The target was the N-terminal cyclin domain of G2/mitotic-specific cyclin-A from Drosophila melanogaster.

Target sequence: DILEYFRESEKKHRPKPLYMRRQKDISHNMRSILIDWLVEVSEEYKLDTETLYLSVFYLDRFLSQMAVVRSKLQLVGTAAMYIAAKYEEIYPPEVGEFVFLTDDSYTKAQVLRMEQVILKILSFDLC

Starting nanobody, numbered sequentially along the chain: DVQLVESGGGLVQPGGSLRLSCAASGFIFGSRYIGWFRQAPGKEREFIGAITTLGGRTFYAISEKGRFTISRDNSKNTLYLQMNSLRPEDTAVYYCAKAKGIGFNQESDYDYWGQGTLVTVSS

Structure prediction before any mutation:
């Protein structure tokens, strides 16, 4: 089960888990729903397991530093996976592919802007 | 035109079971988050659970304690809610709803709603 694999891998590489106490609009359950979606995306595009791991790592680091409203949580996850794919994949999906997978909930411009915000917050430490 | 039509509601005795259906049309069924909510008399609408778009995975409100199961049949564009071990506090109007993007656990995450089907649990 890919979800079980991810939860086991998460335990081995997990940053500090307390960031959710500071989030007002999102919960652990919402994070789990988003991660399930990211797993589905990675399976659809046959992305490397490391890409999925990095996506969740970037997501969690971002959430540890920035409060996020529920309407933007999927945007953060989408941009995080876009960054991870560009770092790990030989042939990363184009930003338009990620927009399509969100059912057009966000525009390309929104994903690209969120990418820049994430990169700034992470101080470009992508490993 | 997005349409969601719930059916299967009715009167059931405590401890009984009931399966609700949600017939969906006007959108690509397997590519959307669809969930179940309920509204008991005098209360706010409460999230029960949802099914994800690509893999068909389900998730539930913590309060359901394993009594309810969501499933789907993509060939019939139909979502199901199987309810077991029913109790009088399960009496409510049950709604299915379609999310915009990922559906989480609040009404504001969902943009289309069915008319509802009444479930009454009473002896």
């Amino acid at each position: 089960d890919i979800l079980e694999y991810f939860r086991e891998s998460e335990k081995k590489h997990r940053p500090k888990p307390l960031y959710m106490r500071r989030q007002k609009d999102i919960s652990h359950n919402m994070r789990s729903i988003l991660i399930d979606w990211l797993v589905e995306v990675s399976e659809e595009y046959k992305l490397d397991t490391e890409t999925l791991y990095l996506s969740v790592f970037y997501l969690d680091r971002f959430l540890s530093q920035m409060a996020v409203v529920r309407s933007k949580l999927q945007l953060v996850g989408t941009a995080a996976m876009y960054i991870a794919a560009k770092y790990e994949e030989i042939y990363p999906p184009e930003v338009g592919e990620f927009v399509f997978l969100t059912d057009d909930s966000y525009t390309k411009a929104q994903v690209l802007r969120m990418e820049q915000v994430i990169l700034k917050i992470l101080s470009f430490d992508l490993c | 035109d997005v349409q969601l039509v719930e059916s299967g509601g009715g009167l059931v005795q405590p401890g009984g079971s009931l399966r609700l259906s949600c017939a969906a049309s006007g959108f690509i069924f397997g590519s959307r988050y669809i969930g179940w909510f309920r509204q008991a008399p005098g209360k706010e609408r409460e999230f029960i659970g949802a099914i994800t778009t690509l893999g068909g995975r389900t998730f539930y409100a913590i309060s359901e304690k394993g009594r309810f199961t969501i499933s789907r049949d993509n060939s019939k564009n139909t979502l199901y809610l199987q309810m077991n071990s029913l109790r009088p506090e399960d009496t409510a109007v049950y709604y299915c709803a379609k999310a915009k993007g990922i559906g989480f656990n609040q009404e504001s995450d969902y943009d289309y709603w069915g008319q509802g089907t009444l479930v009454t649990v009473s002896s």

However plausible they look, the structures and binding effects described here are predictions, not measurements.

## Candidate 1

Four substitutions came first: S to L at position 31, Y to W at 33, L to K at 54 and D to N at 111. The result was predicted to bind far more strongly than the starting nanobody and became the parent, the design to build on.

In CDR1, Y33 had only grazed the target. The larger W33 lay against target I33, D36 and W37 and hydrogen-bonded to E40, combining a broad aromatic face with a polar anchor. Binder L31 reached target E44 and F100, and N111 hydrogen-bonded to target D103. Since K54 made less contact than the leucine had, CDR1 probably supplied much of the gain.

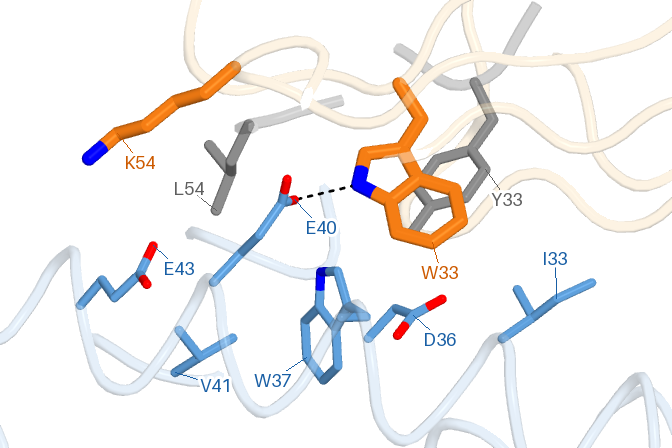
Y to W at position 33 and L to K at 54, with old side chains gray, new ones orange and target residues, including I33, W37 and E40, blue. The close-ups each come from a single predicted structure, whose polar contacts are dashed; the description keeps to bonds found in a majority of the models.

## Candidate 2

Next came G to R at position 30, T to G at 53 and G to L at 55. Predicted affinity improved, making this the parent.

Binder R30 formed a salt bridge with target E44. In CDR2, L55 covered target V39 and E40 and added a backbone hydrogen bond to E40. Position 53 gave up its side-chain contacts with that glutamate but kept its backbone bond. The two new side chains apparently outweighed the lost one.

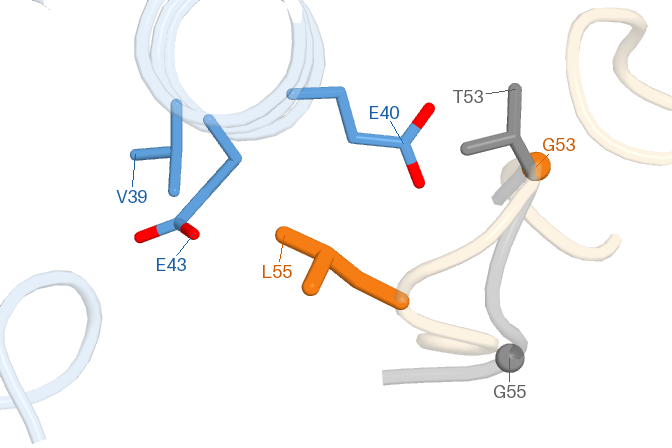
G to L at position 55 and T to G at 53 beside target V39, E40 and E43, with the old binder overlaid on the new pose.

## Candidate 3

T to K at position 52, G to H at 53 and Q to E at 106 were set against the parent, which held a large predicted advantage and was kept.

No reliable pose emerged. In the parent, T52 and G53 had hydrogen-bonded to target E40, and Q106 to target R70. Bulkier residues may have crowded the turn around E40, despite lysine's complementary charge.

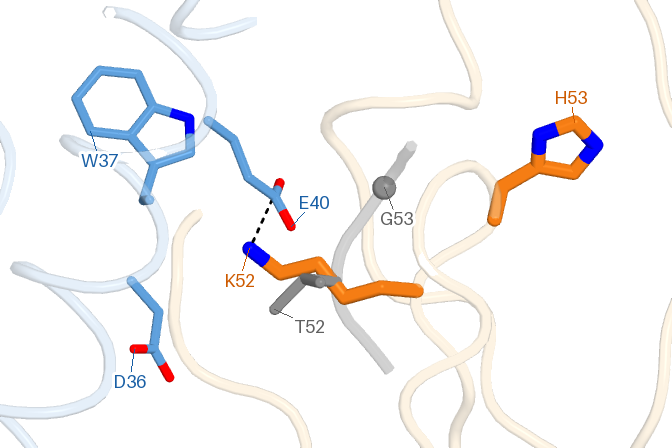
T to K at position 52 and G to H at 53 near target D36, W37 and E40.

## Candidate 4

With R to S at position 30 and W to Y at 33, the nanobody was predicted to bind about as well as the parent, which stayed.

Binder S30 replaced the salt bridge to target E44 with a hydrogen bond. Y33 lost the tryptophan's wider contacts but touched target I33 and bonded to its backbone. Binder L31 traded target F100 and L101 for E40 and V41, so CDR1 seemed to have found a comparable fit.

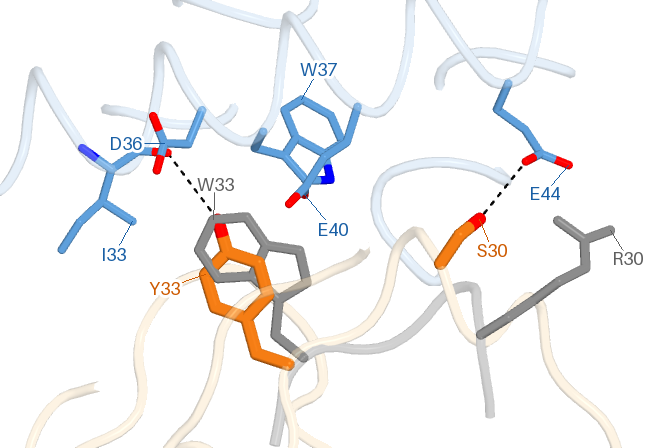
W to Y at position 33 and R to S at 30 with target I33, W37, E40 and E44.

## Candidate 5

This candidate combined R to M at position 32, W to N at 33, G to R at 53 and I to Y at 102. Computed affinity fell sharply, and it was dropped.

The binder could not be placed with confidence. Its R32 had held target D103 and the backbone of F100 and L101, polar work that methionine cannot do. Shrinking W33 or enlarging G53 and I102 could also have hurt.

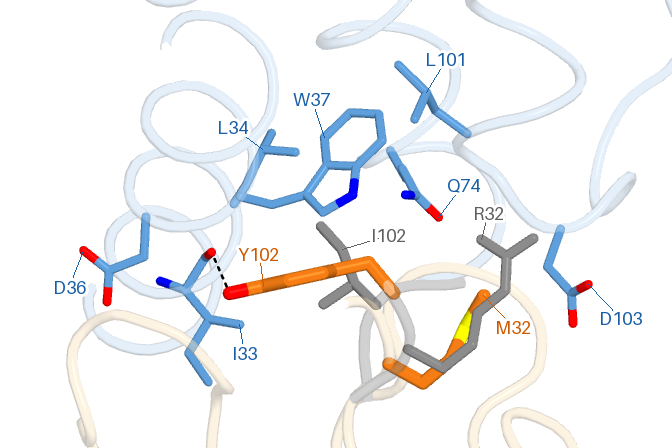
I to Y at position 102 and R to M at 32 among target L34, W37, Q74, L101 and D103.

## Candidate 6

R to H at position 30 and I to L at 102 roughly tied with the parent in predicted binding and were not kept.

In CDR3, L102 preserved the isoleucine's contacts with target L34, W37 and Q74 and added I33, suggesting that this site accepted either aliphatic shape. Binder H30 hydrogen-bonded to target E44 in place of the salt bridge, and R57 lost its bridge to target D36.

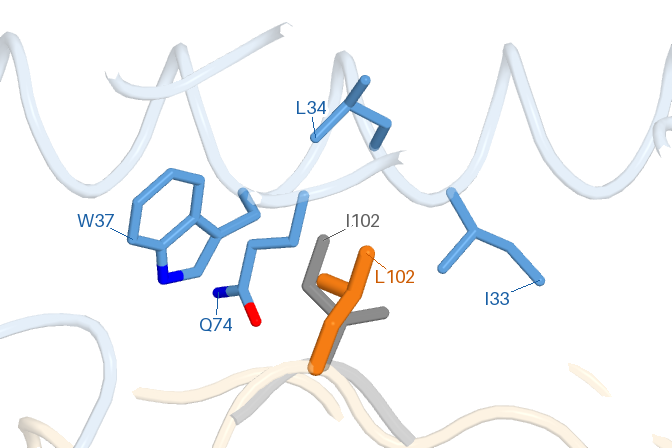
I to L at position 102 beside target I33, L34, W37 and Q74.

## Candidate 7

A variant with W to Y at position 33, K to L at 54, N to Y at 105 and Q to R at 106 was modelled as a similarly effective binder, leaving the parent unchanged.

Binder Y33 retained only target W37. Both CDR3 substitutions removed hydrogen bonds to target R70, and R106 brought a like charge close to it. New contacts between binder L54 and target E40 may have compensated, or the R70 bonds may have mattered little.

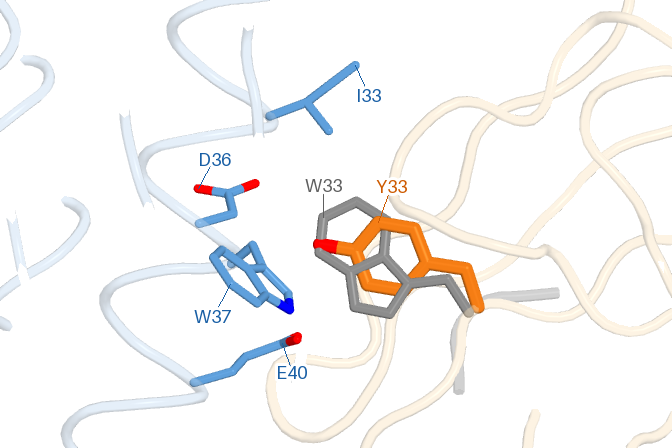
W to Y at position 33 near target I33, D36, W37 and E40.

## Candidate 8

The substitutions were G to T at position 101, I to F at 102 and F to V at 104. Predicted affinity worsened greatly, and none was retained.

Binder F104 had rested on target M30, I33 and R70, which the shorter valine scarcely reached. F102 stayed in the hydrophobic site but lost the backbone bond to target Q74, while T101 met target Y106. Binder R32 also lost its bonds to target F100 and L101, suggesting that reshaping CDR3 disturbed CDR1.

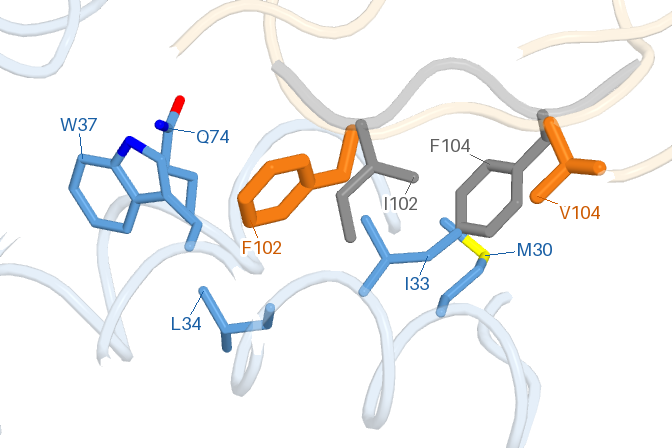
I to F at position 102 and F to V at 104 by target M30, I33, W37 and Q74, with the old binder overlaid on the new pose.

## Candidate 9

I to T at position 28 and K to H at 100 gave the variant the advantage in computed binding, and it became the parent.

Binder K100 had only brushed a target loop. H100 nestled against that loop's D103 and S105 and hydrogen-bonded to both, so the compact ring may have fitted better. T28 made no lasting contact, but binder K54 gained a salt bridge to target E44, another possible contributor.

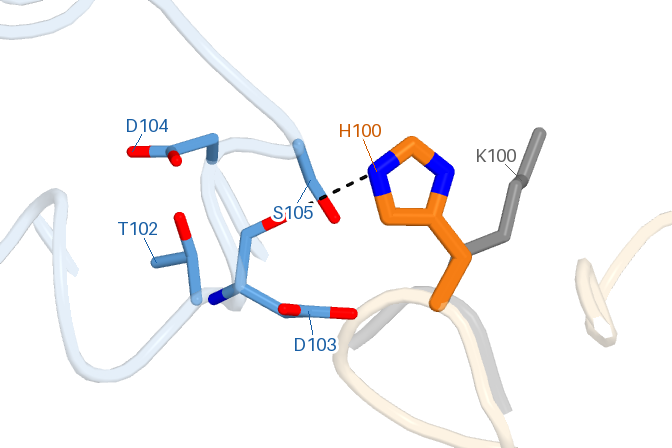
K to H at position 100 beside target T102, D103, D104 and S105.

## Candidate 10

With R to Y at position 32, T to Y at 52, I to W at 102 and Q to Y at 106, the design was predicted to be a much weaker binder and was discarded.

The pose shifted. Binder Y32 lacked the arginine's salt bridge and hydrogen bonds to the target loop, Y52 left target E40 for D36 and W37, and Y106 let go of target R70. Binder W102 touched more of the hydrophobic site, but aromatic bulk apparently could not replace the polar anchors.

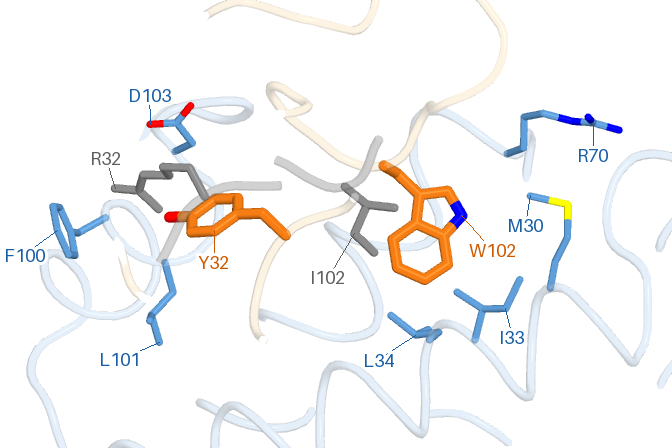
I to W at position 102 and R to Y at 32 with target I33, L34, F100, L101 and D103.

## Candidate 11

Here the substitutions were H to K at position 100, G to F at 103 and Q to E at 106. Modelled affinity rose, and all three were carried forward.

Where glycine had made no stable contact, binder F103 lay against target M30 and R70, both good partners for an aromatic ring. That was the likeliest gain, because K100 kept only a backbone bond to target S105 and E106 lost touch with target R70. Neighbouring binder F104 gave up target M30.

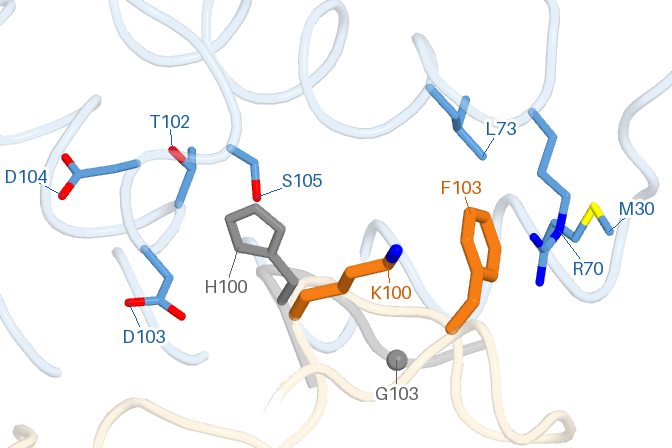
H to K at position 100 and G to F at 103 near target M30, R70, D103 and S105.

## Candidate 12

W to Y at position 33, K to L at 54 and K to H at 100 lost to the parent in predicted binding and were set aside.

Binder Y33 merely skimmed target I33, W37 and E40. L54 still touched target E44 but could not form lysine's salt bridge, and H100 hardly engaged the target loop this time. The first two substitutions had been tolerated in candidate 7, perhaps because K54 then had no bridge to lose.

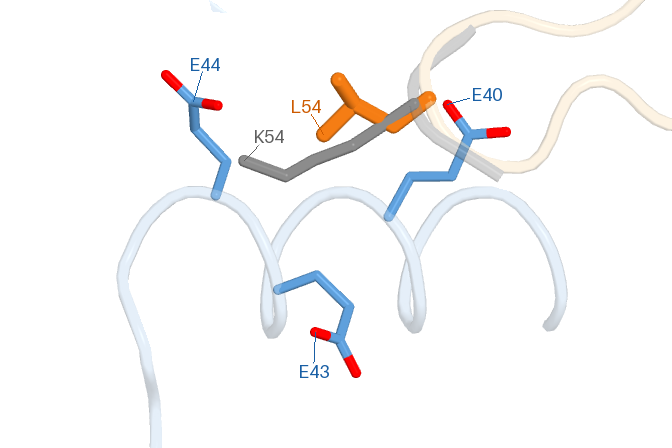
K to L at position 54 beside target E40, E43 and E44.

## Candidate 13

G to Q at position 56 and K to H at 100 made a slightly stronger predicted binder, which became the parent.

Binder Q56, like the glycine, only grazed target E40. H100 exchanged the bond to target S105 for contact with D103 and a hydrogen bond to its backbone, a plausible source of the small gain.

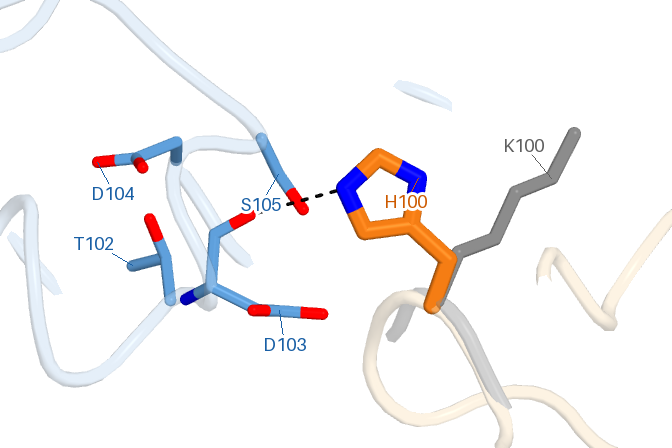
K to H at position 100 with target T102, D103, D104 and S105.

## Candidate 14

This candidate carried W to R at position 33, K to N at 54 and F to D at 103. Predicted affinity dropped steeply, so the parent stood.

Binder R33 formed a salt bridge with target E40, and the new aspartate formed one with target R70. However, these positions lost their packing against target I33 and M30, and N54 reduced the bridge with target E44 to a hydrogen bond. Charge pairing seemed a poor trade for two aromatic rings.

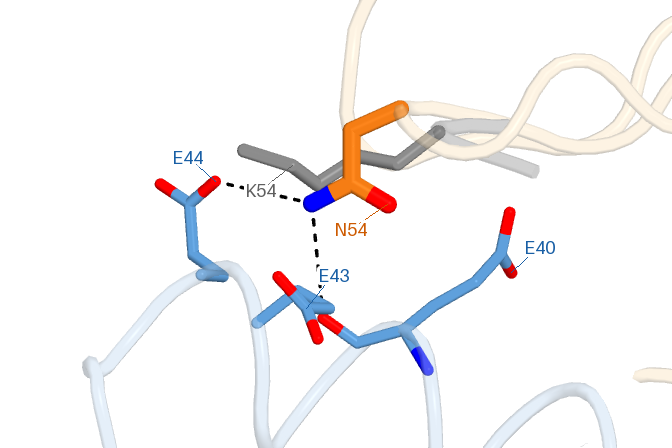
K to N at position 54 near target E40, E43 and E44.

## What the predictions favor

Candidate 13 was the best design, with a confidently modelled interface and far better predicted binding than the start.

Final sequence: DVQLVESGGGLVQPGGSLRLSCAASGFTFRLRWIGWFRQAPGKEREFIGAITGKLQRTFYAISEKGRFTISRDNSKNTLYLQMNSLRPEDTAVYYCAKAHGIFFNEESDYNYWGQGTLVTVSS

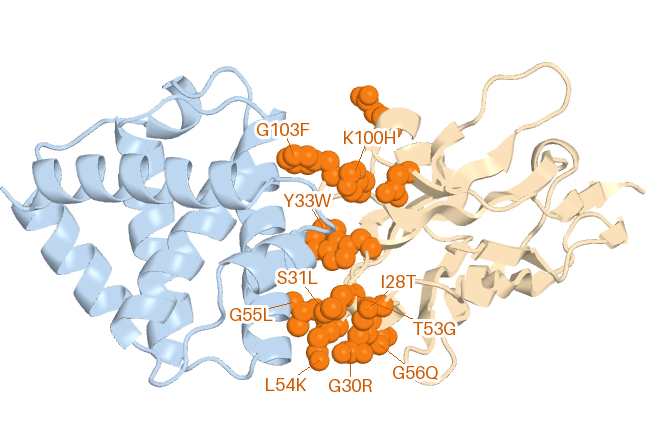
The final complex, with the target pale blue, the binder pale orange and side chains that differ from the start as orange spheres.

No substitution was tested alone, so each position's preference is an inference. On the target's hydrophobic surface of M30, I33, L34 and W37, the predictions favor binder W33, isoleucine or leucine at 102, and phenylalanines at 103 and 104. Tyrosine at 33 was tolerated in some combinations.

Around target E40, they favor small binder residues at 52 and 53, leucine at 55 and hydrogen bonds from the CDR2 backbone. Binder K54 and R30 pair with target E44, although serine and histidine also served at 30, and R57 pairs with target D36. The target loop around D103 is best met by binder R32, with histidine at 100 a modest, context-dependent help. Hydrogen bonds from binder 105 and 106 appeared dispensable.

The predictions argue against combinations that put bulky residues at binder 52 or 53, place an aromatic at 102, remove R32, shrink F104 or trade aromatic packing for salt bridges.